Side-chain changes in an antibody Fv against CutA

The target was the cation tolerance protein CutA from Pseudoalteromonas: MATPYRLVMTTCGTQTQARDIARQLVTNKQAACVNILPSVESIYMWQGEVTQDSEYKLMIKTHVDFVTAVMETIHRLHAYDVPEIQVIEVGAGSRDYFNWIDEVLN

The starting Fv, numbered sequentially along each chain, was: VH: QVQLVQSGAEVKKPGASVKVSCKAFGYTFTNYAIHWVRQAPGQGLEWVGWILVSIGLTNYAQKFQGRVTMTRDTSISTAYMELSRLRSDDTAVYYCARGAIAKQSIGIWGQGTMVTVSS VL: DIQMTQSPSSVSASVGDRVTIACRASESVDHLLNWYQQRPGKAPQLLIYAASWLLSGVPSRFSGSGSGTDFTLTINSLQPEDFATYYCQQVLYRPRTFGGGTKLEIK

Modelled complex:
Amino acid sequence: MATPYRLVMTTCGTQTQARDIARQLVTNKQAACVNILPSVESIYMWQGEVTQDSEYKLMIKTHVDFVTAVMETIHRLHAYDVPEIQVIEVGAGSRDYFNWIDEVLN
Amino acid sequence: QVQLVQSGAEVKKPGASVKVSCKAFGYTFTNYAIHWVRQAPGQGLEWVGWILVSIGLTNYAQKFQGRVTMTRDTSISTAYMELSRLRSDDTAVYYCARGAIAKQSIGIWGQGTMVTVSS
Amino acid sequence: DIQMTQSPSSVSASVGDRVTIACRASESVDHLLNWYQQRPGKAPQLLIYAASWLLSGVPSRFSGSGSGTDFTLTINSLQPEDFATYYCQQVLYRPRTFGGGTKLEIK
Repeated sequence: MATPYRLVMTTCGTQTQARDIARQLVTNKQAACVNILPSVESIYMWQGEVTQDSEYKLMIKTHVDFVTAVMETIHRLHAYDVPEIQVIEVGAGSRDYFNWIDEVLN
Repeated sequence: QVQLVQSGAEVKKPGASVKVSCKAFGYTFTNYAIHWVRQAPGQGLEWVGWILVSIGLTNYAQKFQGRVTMTRDTSISTAYMELSRLRSDDTAVYYCARGAIAKQSIGIWGQGTMVTVSS
Repeated sequence: DIQMTQSPSSVSASVGDRVTIACRASESVDHLLNWYQQRPGKAPQLLIYAASWLLSGVPSRFSGSGSGTDFTLTINSLQPEDFATYYCQQVLYRPRTFGGGTKLEIK
């Protein structure tokens, strides 16, 4: 059974945007923590050709009650009109870490 | 063929409202945003605002806040821009354009709708 | 709001010339800058996105460069169809502000 905790994932093309989104989410208590993974290689088909790019992956630690607010913040700040956003259910985790998430978001 | 087709030219008096439509063809309408950009005669491009079609989220340039409303009807793949309390300096061609998904899409522009505001 | 300043506002050139158009942002927009071409009486068309990536079908004589606040569009060996107005647009922040445009006229 899934816990009420969520990991929200999005990908940014610039460090400035990744940082702006991360700071906004934490400042507004919509996320307890955001990891920014630099130098993520994105390989995809573009205009008929395999394309490679370097991007930033955000891993956003939050609670189910804040997911809608997190997604709205991403849409407002993300440079892409239709950004990549996935919500992942957290099945289990350490009790103390989950307690910390609760304290930060309340 | 991917395209955006806009409603026809409008002539309005100061103080009236205008609603311009933008019908999308050849792609999944709800997967993209629609931007609205205007161009007064002989002038440059001015961003008016944007609507995220899937959820109806909007953002307007501060200059238009309170006078512009952007909506969409997903059943007929059509976006709308309504501008109220028209002034003569609102005379412009109004374009809709499909927002890009980063490097994976290109901007597609409608043909433009001339809105003339005169007494 | 991010202010975008284009220079020059107009330029006269001959077929075969090399033309450079500048665009400056009031704060860093990283590489998130587009260039558009607008021919008289037509809607704008995207030429370059992410500062330097040519849209498919755009002739290789067009190139873009820059990052942060300073960007250039260069047209090598100007052709008759290139006489148009060119706009930059930053796409990092909303509102998605445009430059004032550069009109490229035949000399």

All structures and binding outcomes here were computed predictions, and none was measured in an experiment.

The first design changed VH Leu52 to Ile and ranked worse than the start. This CDR-H2 leucine had rested against target His75, on a helix. The variant could not be placed reliably, so it was only an inference that branching closer to the backbone fitted this spot poorly.

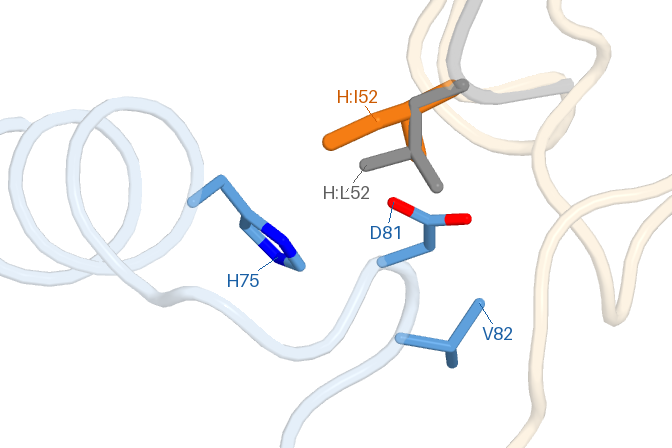
VH Leu52 to Ile near target His75, Asp81 and Val82, with the old side chain gray, the new one orange and target residues blue. The close-ups each come from a single predicted structure, whose polar contacts are dashed; the discussion ignores those that don't recur across predictions.

Changing VH Lys103 to Arg and VL Arg94 to Tyr had a strongly negative predicted effect. The lysine had formed a salt bridge with target Asp53, while VL Arg94 had paired with target Asp81 and hydrogen-bonded to the target backbone at His75, Arg76 and His78. Tyrosine probably could not replace that charged network, but no dependable pose emerged, and the start remained the running best.

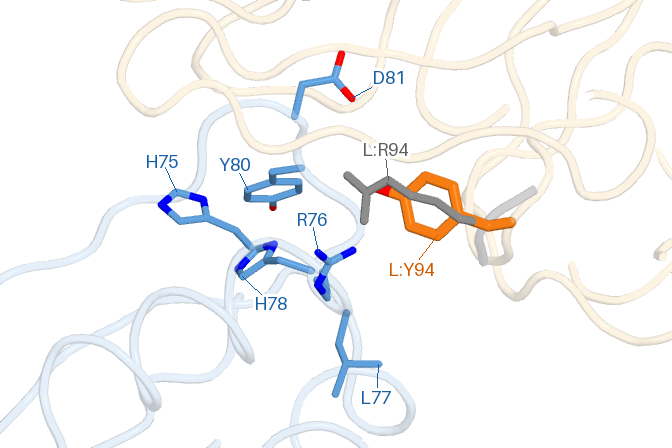
VL Arg94 to Tyr beside target His75, Arg76, His78 and Asp81.

VH Ala102 to Arg and VH Gln104 to Ala, both in CDR-H3, together ranked better. Where alanine had simply touched target Tyr80, Arg102 lay against target Tyr44, formed a salt bridge with target Glu55 and shared a backbone hydrogen bond with target Val82. The smaller residue at VH 104 traded target Tyr44 and Trp46 for Ala79. Reaching an acidic strand residue plausibly helped, though either change could have contributed. Both were carried forward.

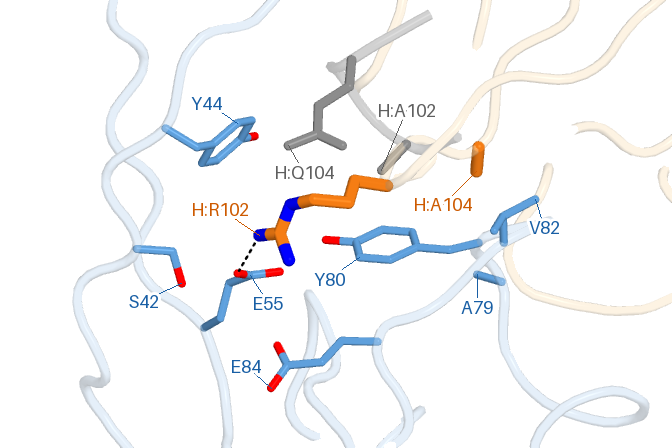
VH Ala102 to Arg and Gln104 to Ala among target Tyr44, Glu55, Ala79 and Val82.

The next design changed VH Arg102 to Ala and VH Lys103 to Arg, and was predicted to destabilize the complex relative to the running best. Ala102 kept the backbone bond to target Val82, and Arg103 still met target Tyr44 and Trp46, but the salt bridges to target Glu55 and Asp53 disappeared. An arginine one position along was apparently no substitute.

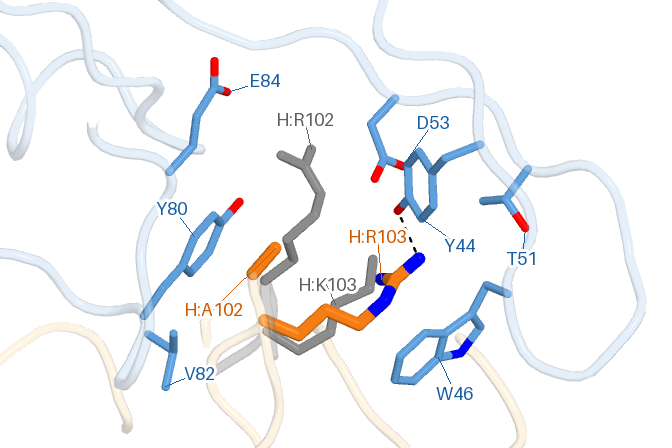
VH Arg102 to Ala and Lys103 to Arg near target Tyr44, Trp46, Asp53 and Val82.

For VH Ser105 to Phe alone, the predicted effect was positive. Serine had made no lasting contact, whereas phenylalanine settled against target Trp46, probably covering part of that large aromatic surface. Although VH Arg102 stopped leaning on target Tyr44, this design became the running best.

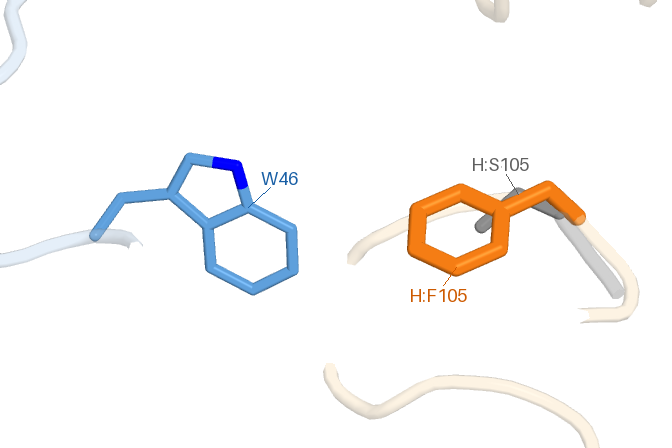
VH Ser105 to Phe beside target Trp46.

A design combining VH Leu57 to Glu with VL Asp30 to Asn, Leu55 to Val and Arg96 to Gly ranked far worse. VL Arg96 had bonded to target Asp81 and the backbone of target Ala79, VL Asp30 had hydrogen-bonded to target Thr14 and Thr16, and VH Leu57 had covered target His75 and Arg76. Removing the arginine side chain was a likely cost, but four changes and an uncertain pose left the cause open.

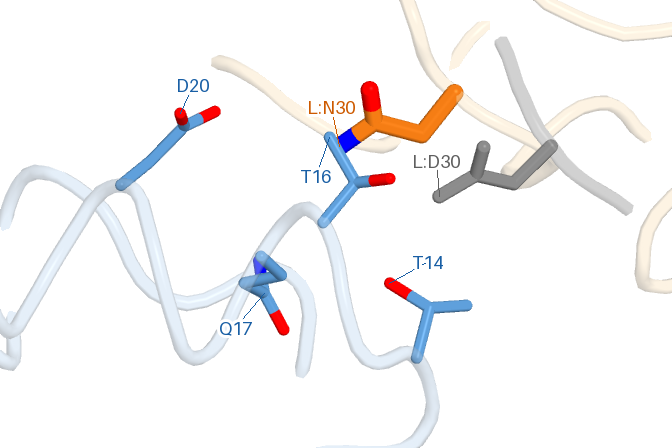
VL Asp30 to Asn near target Thr14, Thr16, Gln17 and Asp20.

VH Ile101 to Leu, Arg102 to Ala and Ala104 to Gly, together with VL Trp53 to Arg, were predicted to be very harmful. VH Leu101 held on to target Val82, and VL Arg53 gained a salt bridge to target Asp53. However, VH 102 lost its bridges to target Glu55 and Glu84, and the glycine hardly reached target Ala79. The new charge pair seemingly could not offset the thinner CDR-H3 contacts.

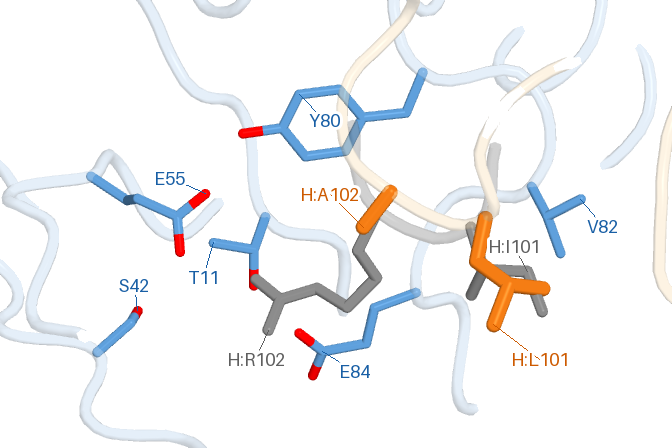
VH Arg102 to Ala and Ile101 to Leu among target Glu55, Tyr80, Val82 and Glu84.

Changing VH Ala33 to Tyr, Ile55 to Thr, Ala100 to Arg and Phe105 to Thr ranked far worse. Both alanines had sat close to target Asp81, so bulky replacements may have crowded it, and threonine removed the ring that had met target Trp46. No trustworthy pose was available to check either idea.

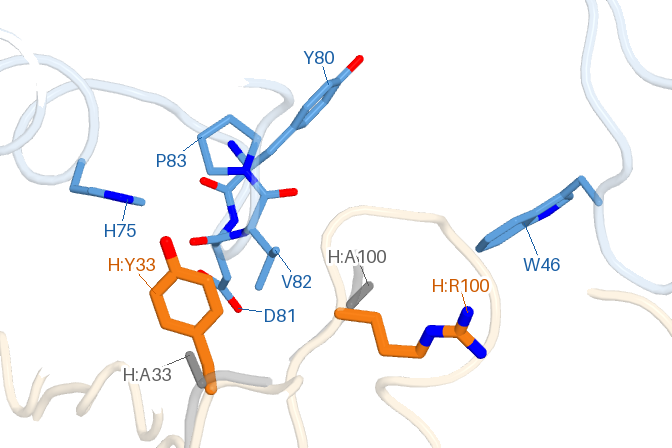
VH Ala33 to Tyr and Ala100 to Arg, laid onto the earlier design's pose, near target His75, Asp81 and Val82.

VH Ile101 to Thr, with VL Trp53 to Asn, Ser56 to Leu and Tyr93 to Arg, was predicted to be harmless but no better. The threonine kept contact with target Val82, and the arginine formed a salt bridge with target Asp20. Meanwhile CDR-L2 lost its contact with target Thr51 and most of its hold on target Gln47. Gains and losses may have cancelled, and the running best stayed unchanged.

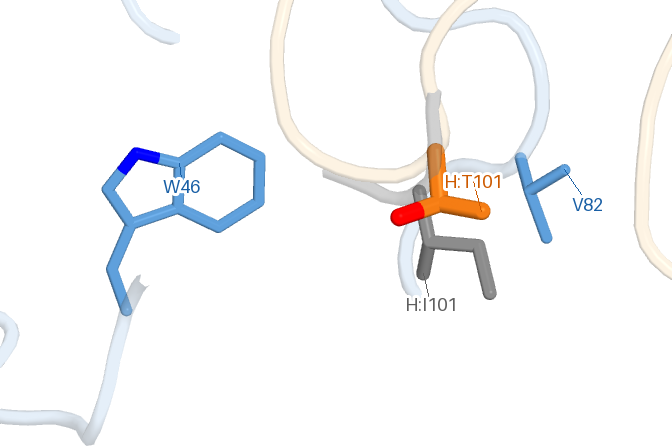
VH Ile101 to Thr with target Trp46 and Val82.

The predicted effect of VH Thr58 to Val plus VL Ser56 to Arg, Val91 to Tyr and Tyr93 to Trp was negative. VL Arg56 still engaged target Gln47 and VL Trp93 reached target Thr16, but VH 58 lost its backbone hydrogen bond to target Arg76, and VH Ala104 came away from target Ala79. VL Tyr91 added bulk near that same target alanine without gaining contact, perhaps disturbing the fit.

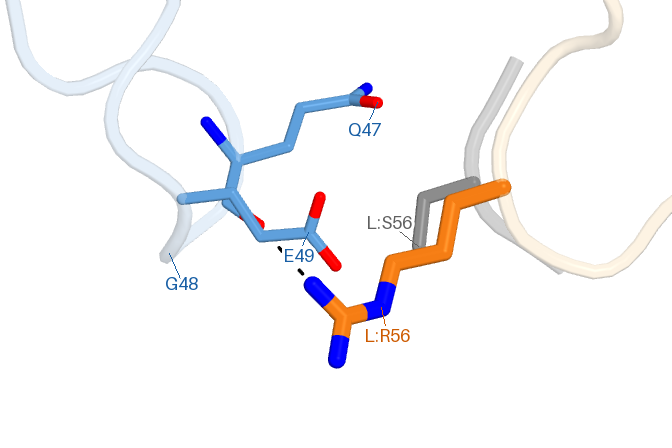
VL Ser56 to Arg beside target Gln47, Gly48 and Glu49.

VH Asn59 to Tyr, combined with VL Leu55 to Ser, Val91 to Ala and Tyr93 to Arg, was predicted to stabilize the complex. VL Arg93 replaced a glancing contact with a salt bridge to target Asp20, on a helix, while the other three made little or no contact. Elsewhere, VH Trp50 and Arg102 gained hydrogen bonds to target Asp81 and Tyr44 respectively, and VL Ser56 let go of target Gln47. The same bridge had appeared earlier without a net gain, so it could not take sole credit. All four changes entered the running best.

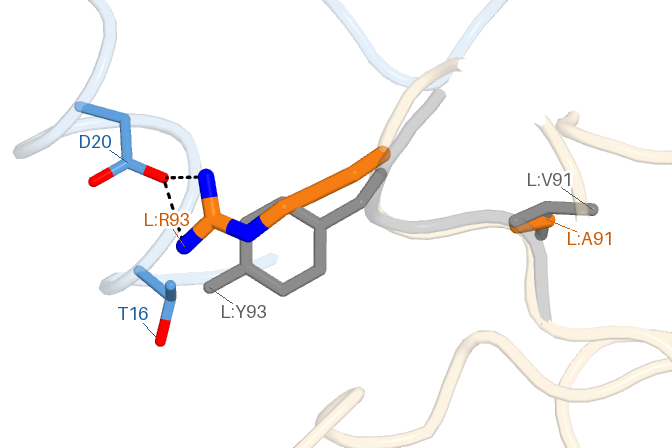
VL Tyr93 to Arg and Val91 to Ala, shown with target Thr16 and Asp20.

VH Lys103 to His ranked about the same and was not kept. Histidine preserved the hydrogen bond to target Tyr44 and the contact with target Trp46, but not the salt bridge to target Asp53. That bridge therefore looked dispensable here, possibly because VH Arg102 by now also paired with that aspartate.

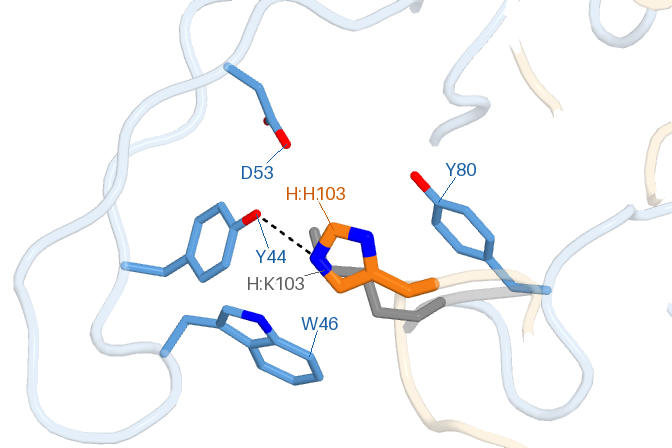
VH Lys103 to His among target Tyr44, Trp46, Asp53 and Tyr80.

Changing VH Tyr32 to Ile and Ala104 to Tyr, along with VL Leu32 to Tyr and Arg94 to Met, was predicted to destabilize the complex greatly. Methionine could not supply the arginine's bonds to target Asp81 and the nearby backbone, and the tyrosines may have been too large against target Ala79 and Thr14. These remained guesses, since the variant's placement was unreliable.

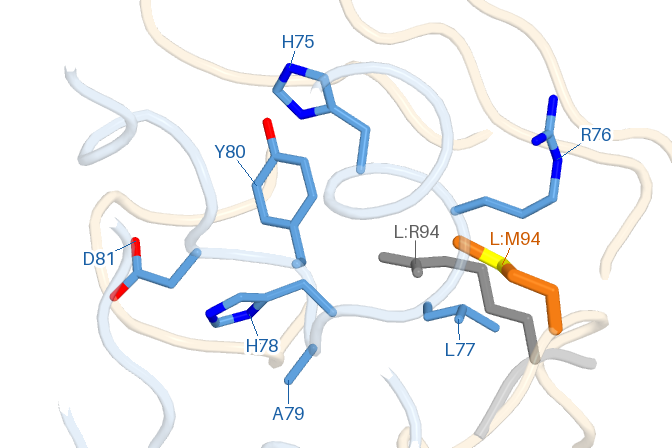
VL Arg94 to Met near target His75, Arg76, His78 and Asp81.

VH Lys103 to Gln with VL Arg94 to Tyr ranked worse. The tyrosine hydrogen-bonded to target Asp81, but the salt bridge and the bonds to the target backbone were gone. The glutamine retained only the contact with target Trp46. Since histidine had been tolerated at VH 103, the VL change was the likelier cause, although glutamine also gave up target Tyr44.

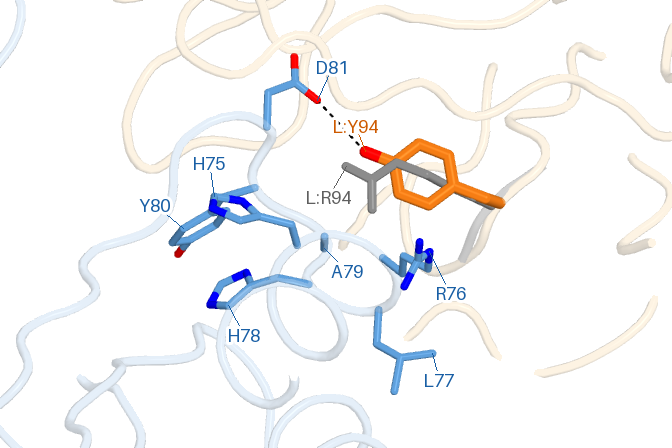
VL Arg94 to Tyr alongside the target stretch from His75 to Asp81.

Together, VH Leu57 to Tyr, Tyr59 to Leu and Arg102 to Ser, plus VL Leu92 to Gly, had a strongly negative predicted effect. The two CDR-H2 residues lay against target His75 and Arg76. Serine kept the backbone bond to target Val82 but lost target Tyr44, Asp53 and Glu55, and glycine surrendered most contact with target Thr16 and Gln17. Either shortened side chain could have explained the drop.

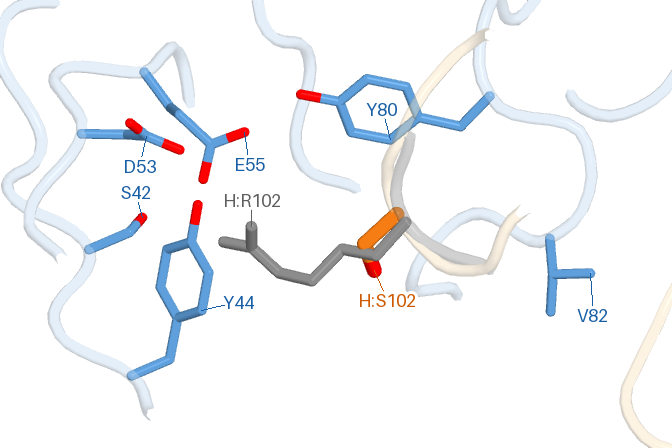
VH Arg102 to Ser among target Tyr44, Asp53, Glu55 and Val82.

On its own, VH Gly99 to Tyr ranked far worse. Glycine had only grazed target Asp81, and tyrosine pressed against it. Elsewhere, VH Leu57 and Ile101 lost their packing against target His75 and Val82, and VH Arg102 lost its hydrogen bond to target Tyr44. The ring probably wedged the surfaces apart.

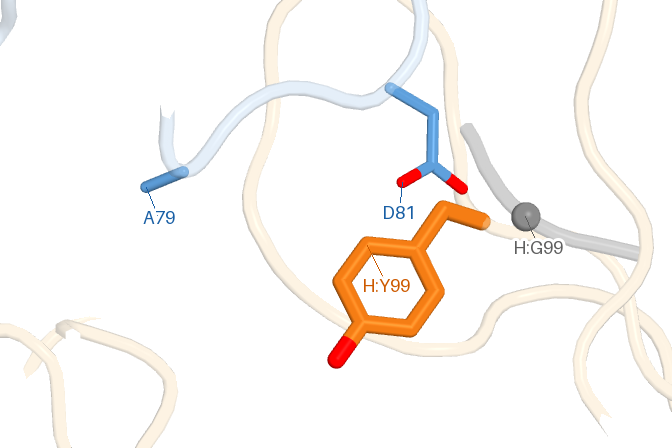
VH Gly99 to Tyr beside target Ala79 and Asp81.

The best design overall carried VH Asn59 to Tyr, Ala102 to Arg, Gln104 to Ala and Ser105 to Phe, with VL Leu55 to Ser, Val91 to Ala and Tyr93 to Arg. It ranked far better than the start, and its interface was predicted with moderate confidence. Its sequence was: VH: QVQLVQSGAEVKKPGASVKVSCKAFGYTFTNYAIHWVRQAPGQGLEWVGWILVSIGLTYYAQKFQGRVTMTRDTSISTAYMELSRLRSDDTAVYYCARGAIRKAFIGIWGQGTMVTVSS VL: DIQMTQSPSSVSASVGDRVTIACRASESVDHLLNWYQQRPGKAPQLLIYAASWLSSGVPSRFSGSGSGTDFTLTINSLQPEDFATYYCQQALRRPRTFGGGTKLEIK

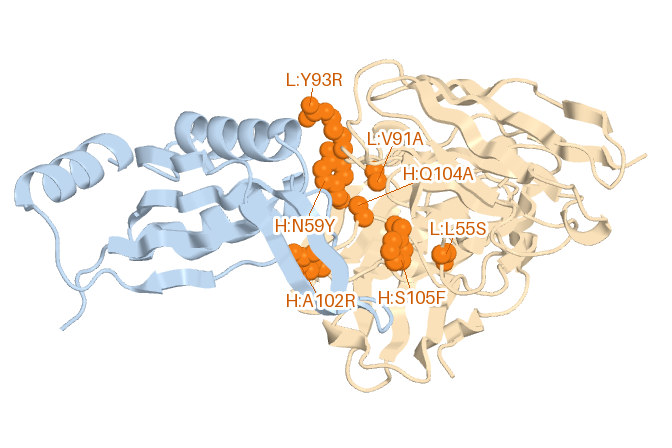
The whole final complex, with the target pale blue, the binder pale orange and side chains differing from the start as orange spheres.

Overall, the predictions favored positive charge facing the target's acidic residues. VL Arg94 and Arg96 held target Asp81 and the nearby backbone, supported by hydrogen bonds to that aspartate from VH His35 and Trp50. VH Arg102 reached target Asp53 and Glu55, and VL Arg93, on weaker evidence, suited target Asp20. The predictions also favored an aromatic ring at VH 105 against target Trp46, and leucine over isoleucine at VH 52 against target His75. VH 103 accepted either lysine or histidine, both of which engaged target Tyr44 and Trp46.

They disfavored every design that replaced VH Arg102, VL Arg94 or VL Arg96, though those changes always came with others. They also disfavored bulk against the target loop from Ala79 to Val82. Glycine at VH 99 was the clearest case for staying small, and combined changes suggested the same for the alanines at VH 33, 100 and 104.